Designing a minibinder against Escherichia coli cell division protein ZapA

Target sequence: MNSENNKELLRELRLIARAHEEAAKVIAAAGRPELVIASAISLRITMEAIRVIQDQESEIATLKKQLNEKSAGQRSQQ

Starting binder: SLDEIRAFIKSQRIIFPIRPVLMTGPDDPEAIERVIEEIRSASPDTKKGMLPFLEAVRDSGSELSEVAKKFIEAIES

Co-folded model of the target and the binder:
């Protein structure tokens, strides 16, 4: 698992989410509600991608903690 | 998958310049053709990432639906 790649992906995804939020304001002012809806759909997918990466990072942290607890427990029993 | 997320990010780089073309509407055929050419040159995974945005515009029932259909046809061709 490459934590540096996940941090870069999250940075890019957060910029994309911000861009869709800002574009939706400009598009709404221009009277194109169909593009506002399309931007909202893209934003939802972007936020879902962020959750996937965040959940993966949380699972990795949990597994690392469990491995450390196993190593510490084995050492204590010896 | 992370590969799907990377392809999605690339698709958004194409979508961002498409929005000004769509906001102009169907009256700029040269801009529409330039977008179609950029879509056709994109990778299959990048094209797939554009579909949710374009399908929403197609399904809107607005004057932009026909433009979105052309962009979707470029993905599927």
């Amino acid at each position: 698992m490459n934590s540096e790649n996940n941090k870069e992906l999250l940075r890019e995804l957060r910029l994309i989410a911000r861009a869709h939020e800002e574009a939706a304001k400009v598009i709404a002012a221009a009277g194109r509600p169909e593009l506002v809806i399309a931007s909202a759909i893209s934003l939802r997918i972007t936020m879902e991608a962020i959750r996937v990466i965040q959940d993966q990072e949380s699972e990795i942290a949990t597994l690392k903690k469990q491995l450390n607890e196993k190593s510490a427990g084995q050492r204590s029993q010896q | 998958s992370l590969d799907e997320i990377r392809a999605f990010i690339k698709s958004q780089r194409i979508i961002f310049p498409i929005r000004p073309v769509l906001m102009t509407g169907p009256d700029d055929p040269e801009a529409i053709e330039r977008v179609i050419e950029e879509i056709r040159s994109a990778s299959p995974d990048t094209k797939k990432g554009m579909l949710p945005f374009l399908e929403a515009v197609r399904d809107s029932g607005s004057e932009l639906s026909e433009v979105a259909k052309k962009f979707i046809e470029a993905i599927e061709s």

All structures and binding outcomes described here are computed predictions, not measurements.

1. Problem: How do the binder substitutions R6Q and F8L fare against the starting design? Solution: The candidate comes out far behind in the prediction, with no reliable placement on the target. Binder F8 originally rests against target L13, I45 and T46, while binder R6 only grazes the target. Leucine may underfill that largely hydrophobic patch, though neither substitution is tested alone.

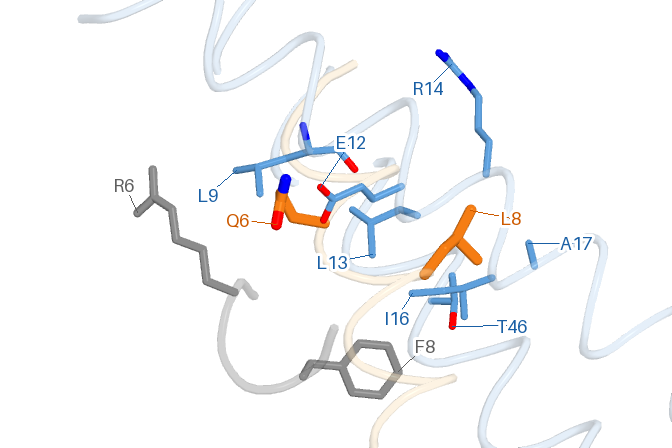
F8L and R6Q overlaid on the earlier pose near target L9, L13 and T46, with old side chains gray, new ones orange and target residues blue. These views use one predicted model apiece and draw its polar contacts as dashes; a bond that most other predictions lack is treated as absent in the text.

2. Problem: What follows from E63D and L64I? Solution: The candidate ranks higher and becomes the running best. Binder D63 keeps the salt bridge to target R32 but lies near the like-charged target E34. Binder I64 retains target E34 and L35 while losing R32. These contacts do not explain the gain.

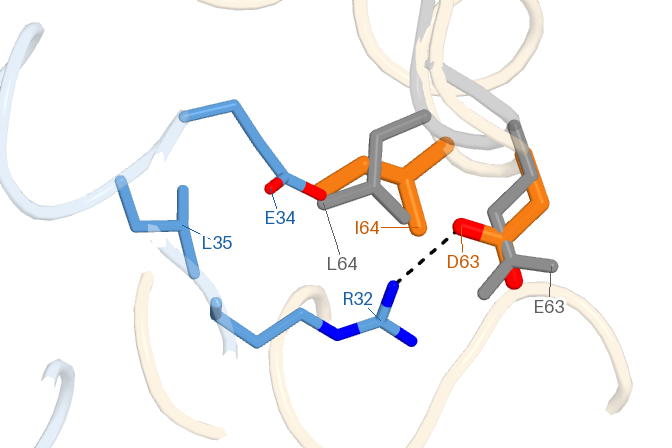
L64I and E63D beside target R32, E34 and L35.

3. Problem: Where do F8W, L22A and F53H leave the design? Solution: It ranks far lower and has no dependable pose. In the running best, binder L22 meets target L35, and binder F53 covers target A38 and S39. Small alanine and polar histidine may weaken this packing; the part played by tryptophan is unresolved here.

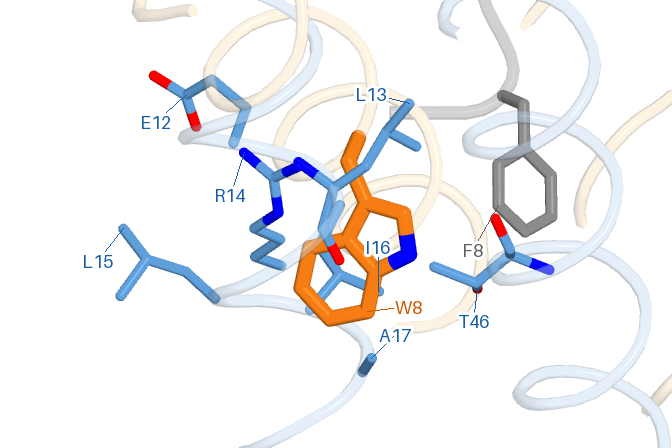
F8W overlaid on the earlier pose near target L13, I16 and T46.

4. Problem: What happens with P52W, F53D and A56Y in the binder's third helix? Solution: The prediction puts the candidate far behind, its placement uncertain. The original residues lie against target I45, A38 and S39. Bulky rings could crowd this surface, and aspartate's charge would be costly to bury.

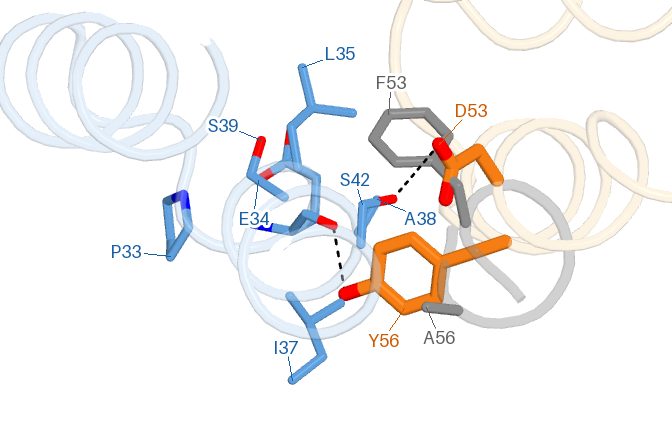
F53D and A56Y near target L35, A38 and S39.

5. Problem: How does the pair Q12V and A56L compare? Solution: It ranks far lower, yielding no trustworthy complex. Binder Q12 touches target I16 and hydrogen-bonds to target H20, a bond that valine's side chain cannot make. Leucine may also be too large where binder A56 meets target A38.

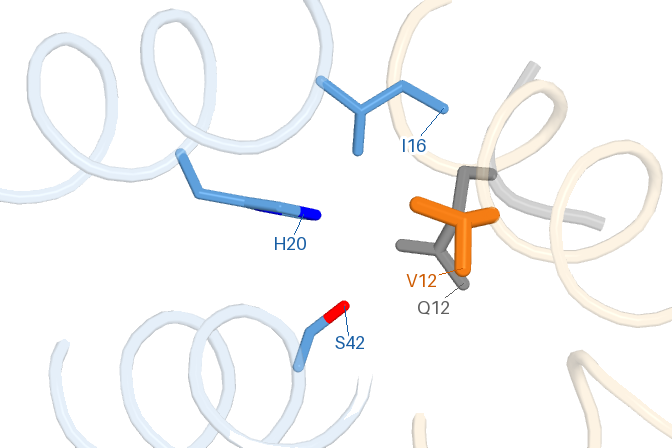
Q12V near target I16, H20 and S42.

6. Problem: What do I5V, F8Y and R13G do in the binder's first helix? Solution: The candidate falls far behind in the prediction. Binder Y8 keeps its packing and adds hydrogen bonds to target T46 and the S42 backbone. However, the shorter V5 loses target I53, and G13 gives up a salt bridge to target E12. These losses, with glycine's tendency to loosen helices, may outweigh the new bonds.

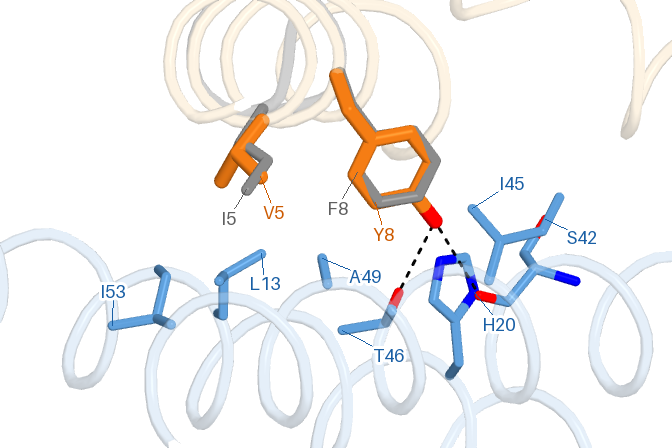
F8Y and I5V among target L13, S42, T46 and I53.

7. Problem: How do I9R and I64H fare? Solution: They rank far lower, and the binder's position becomes uncertain. Binder I9 had nestled against target E12, L13 and I16, and binder I64 against target E34 and L35. Polar replacements plausibly suit these partly hydrophobic sites poorly, despite the nearby acids.

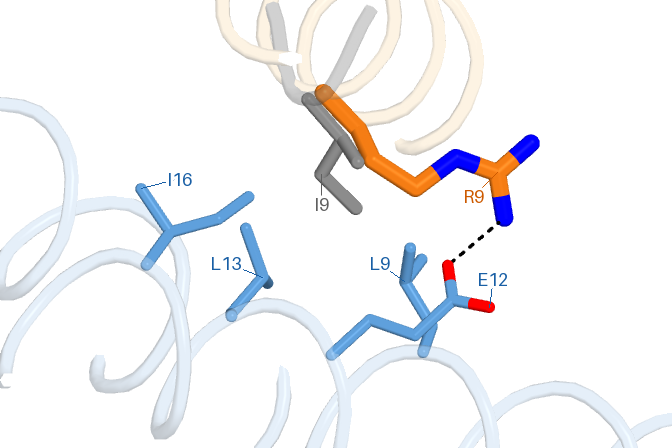
I9R near target E12, L13 and I16.

8. Problem: What results from F8H, P52F and D63N? Solution: This candidate comes out far behind, without a credible predicted pose. Histidine is less hydrophobic than the ring beside target L13, phenylalanine adds bulk near target I45, and neutral asparagine cannot form a salt bridge to target R32. Any of these could contribute.

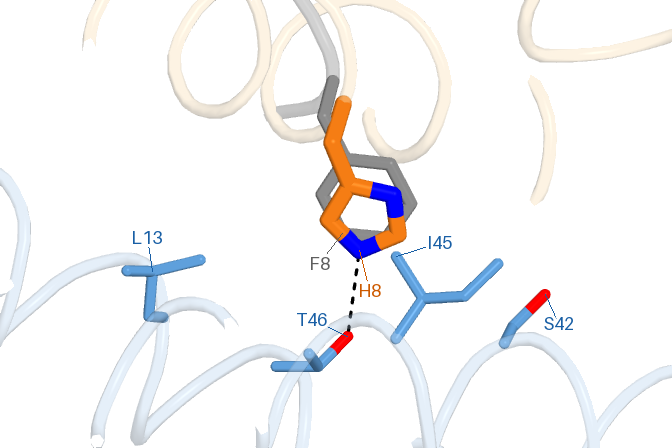
F8H near target L13, I45 and T46.

9. Problem: Where do F8W, F16S and A56S leave the design? Solution: It comes out ahead in the prediction, and all three are carried forward. Binder W8 leaves target L13, lies against S42 and I45, and hydrogen-bonds to T46. Binder S56 still meets target A38, while binder S16 loses the old contacts with target I16, A19 and H20. Tryptophan's broad ring and NH donor may compensate, suggesting that the other substitutions caused candidate 3's setback.

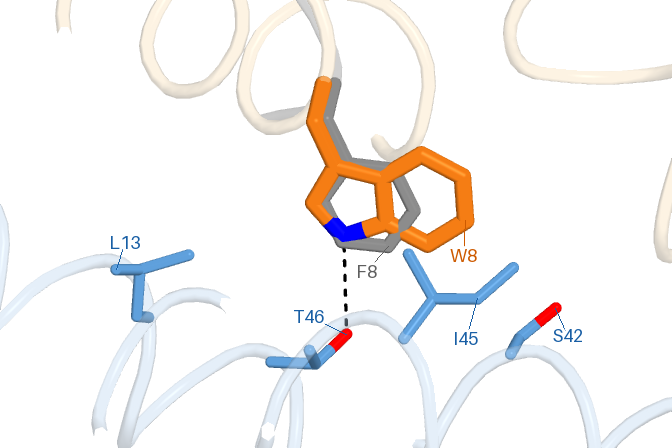
F8W among target L13, S42, I45 and T46.

10. Problem: What follows from L2R, S16F and P20D? Solution: The candidate ranks higher and takes over as the running best. Where binder L2 only brushed the target, R2 hydrogen-bonds to target N6 and leans on L9. Restored binder F16 covers target A19 and H20, while binder position 20 makes no lasting contact before or after. The added contacts probably help, but their effects are not separated.

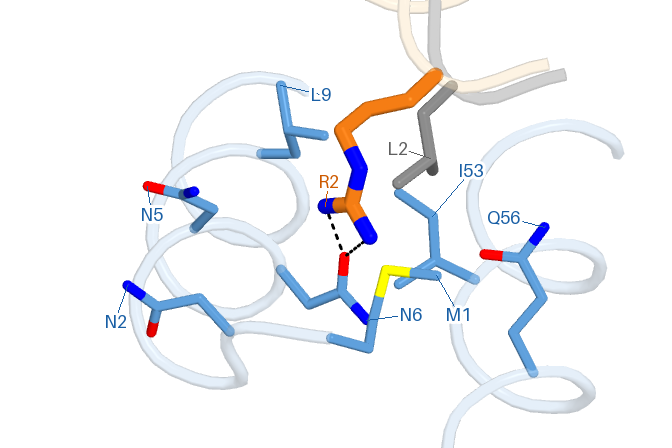
L2R near target N6, L9 and I53.

11. Problem: How do R19I and M23V compare? Solution: They come out ahead in the prediction and are kept. Both old side chains rested on target I27 and L35. Now binder I19 holds only target I27, and binder V23 merely skims the surface, so the contacts leave the improvement unexplained.

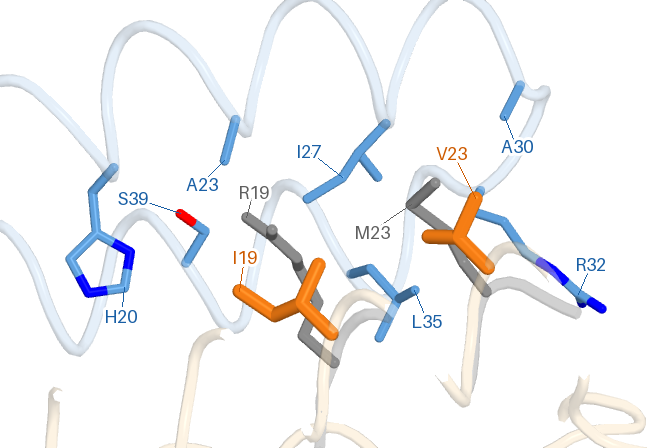
M23V and R19I near target I27, A30 and L35.

12. Problem: What happens with F16N, F53Y and S62Y? Solution: The candidate ranks far lower. Binder N16 lets go of target A19 and H20, and binder Y53 keeps target A38 but loses L35 and S39. Binder Y62 touches target E34 without serine's hydrogen bond. The damage may be spread across these sites.

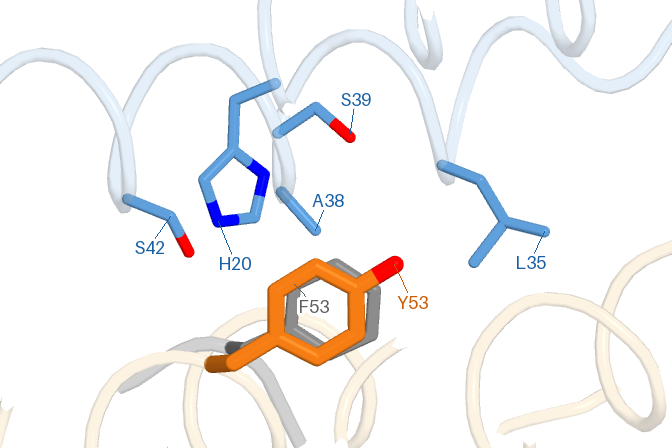
F53Y near target L35, A38 and S39.

13. Problem: How do F16N, L22I and F53M fare? Solution: The prediction places them behind the running best. Binder I22 adds packing with target I27 and a backbone hydrogen bond to R32. Yet binder N16 again disengages, and binder M53 reaches only target A38. Losing both aromatic rings may cost more than isoleucine returns.

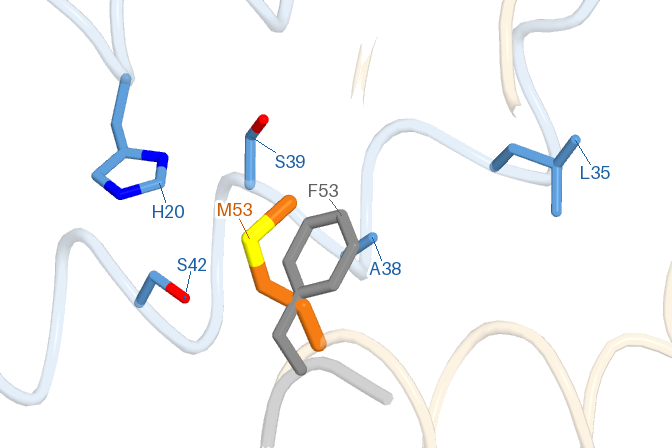
F53M near target L35, A38 and S39.

14. Problem: What results from I9Y and F53Y? Solution: The design ranks far lower. Binder Y53 keeps phenylalanine's partners, whereas binder Y9 hydrogen-bonds to target E12 and abandons L13 and I16. Binder R13 also loses its salt bridge to target E12. Lost hydrophobic packing at position 9 is a likely contributor, consistent with candidate 7.

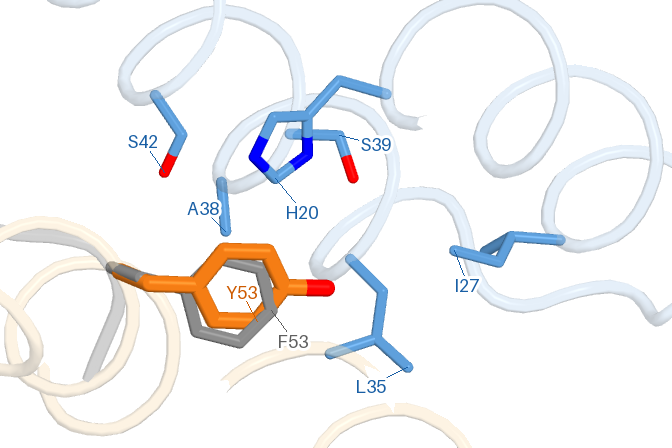
F53Y among target H20, L35, A38 and S39.

15. Problem: Where do I5T, F16L and I19M leave the design? Solution: It comes out about level in the prediction, so the running best stands. Binder T5 loses target A49 and I53, binder L16 preserves contact with target A19 and H20, and binder M19 adds target H20. Losses and gains may cancel.

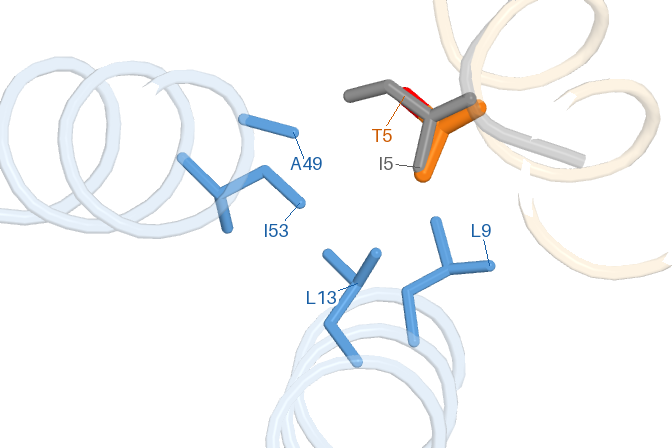
I5T near target L9, L13, A49 and I53.

16. Problem: What do R2M and R6M do? Solution: The ranking is essentially unchanged, and neither is adopted. Binder M2 trades target N6 and L9 for I53, while binder M6 settles against target L9. New hydrophobic contact may offset the lost hydrogen bond.

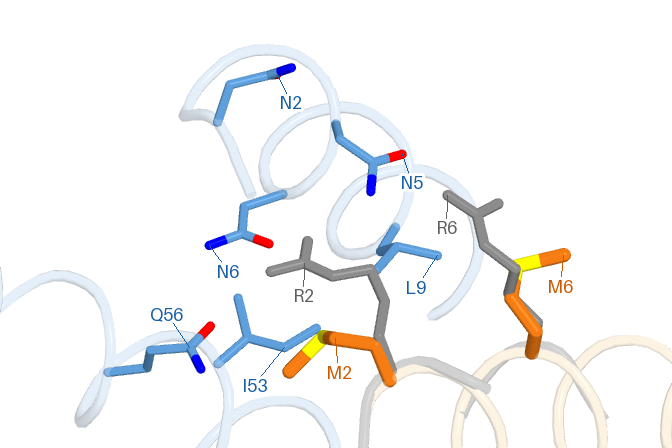
R2M and R6M near target N6, L9 and I53.

17. Problem: How does the pair F53Y and D63E compare? Solution: It ranks lower and is set aside. Binder Y53 adds contact with target H20, but binder E63 loses the salt bridge to target R32, and binder I19 slips off target I27. Glutamate makes that bridge in the starting design, so its length alone is an unlikely explanation.

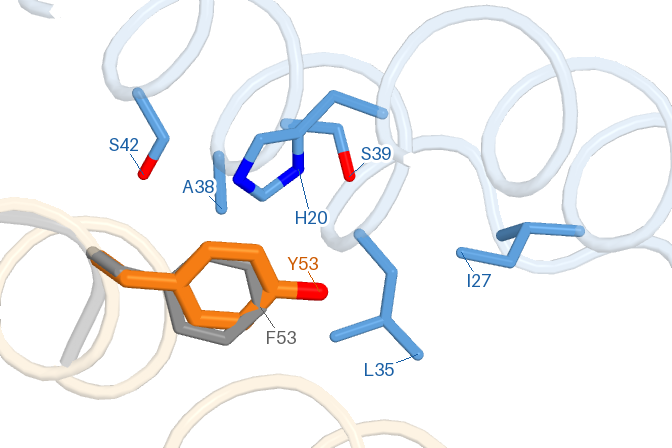
F53Y among target H20, I27, L35 and A38.

The overall best is candidate 11, which ranks far higher than the start and has a confidently predicted interface. It carries L2R, F8W, R19I, P20D, M23V, A56S, E63D and L64I.

Final binder: SRDEIRAWIKSQRIIFPIIDVLVTGPDDPEAIERVIEEIRSASPDTKKGMLPFLESVRDSGSDISEVAKKFIEAIES

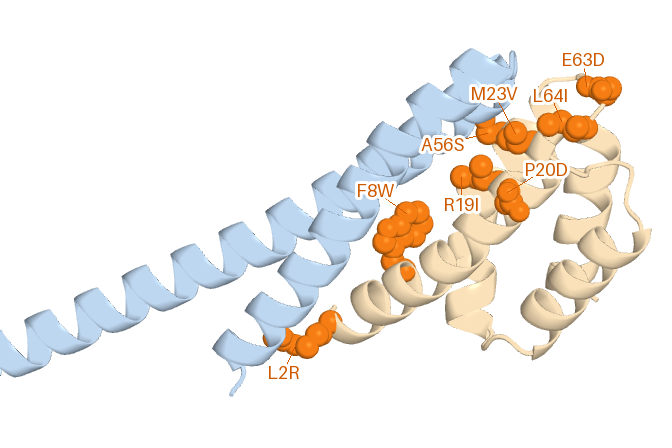
The final complex, with the target pale blue, the binder pale orange and side chains that differ from the start as orange spheres.

Against ZapA, the predictions favor hydrophobic packing supported by well-placed polar groups. In the binder's first helix, that means aliphatic I5 and I9 around target L13, tryptophan at position 8 against target I45 and T46, and glutamine at 12 bonding to target H20. A hydrophobic residue at binder position 16 covers target A19 and H20, though it is not indispensable, and positions 2 and 19 accept alternatives.

Further along, they favor nonpolar binder L22, F53, V57 and I64 around target L35, and a small residue at 56 facing target A38. Binder R13, S62 and D63 supply polar partners for target E12, E34 and R32, respectively.

The predictions disfavor arginine or tyrosine at binder position 9, bulk at 52 or 56, and every tested replacement of F53. Because the substitutions come in groups, each of these preferences remains an inference.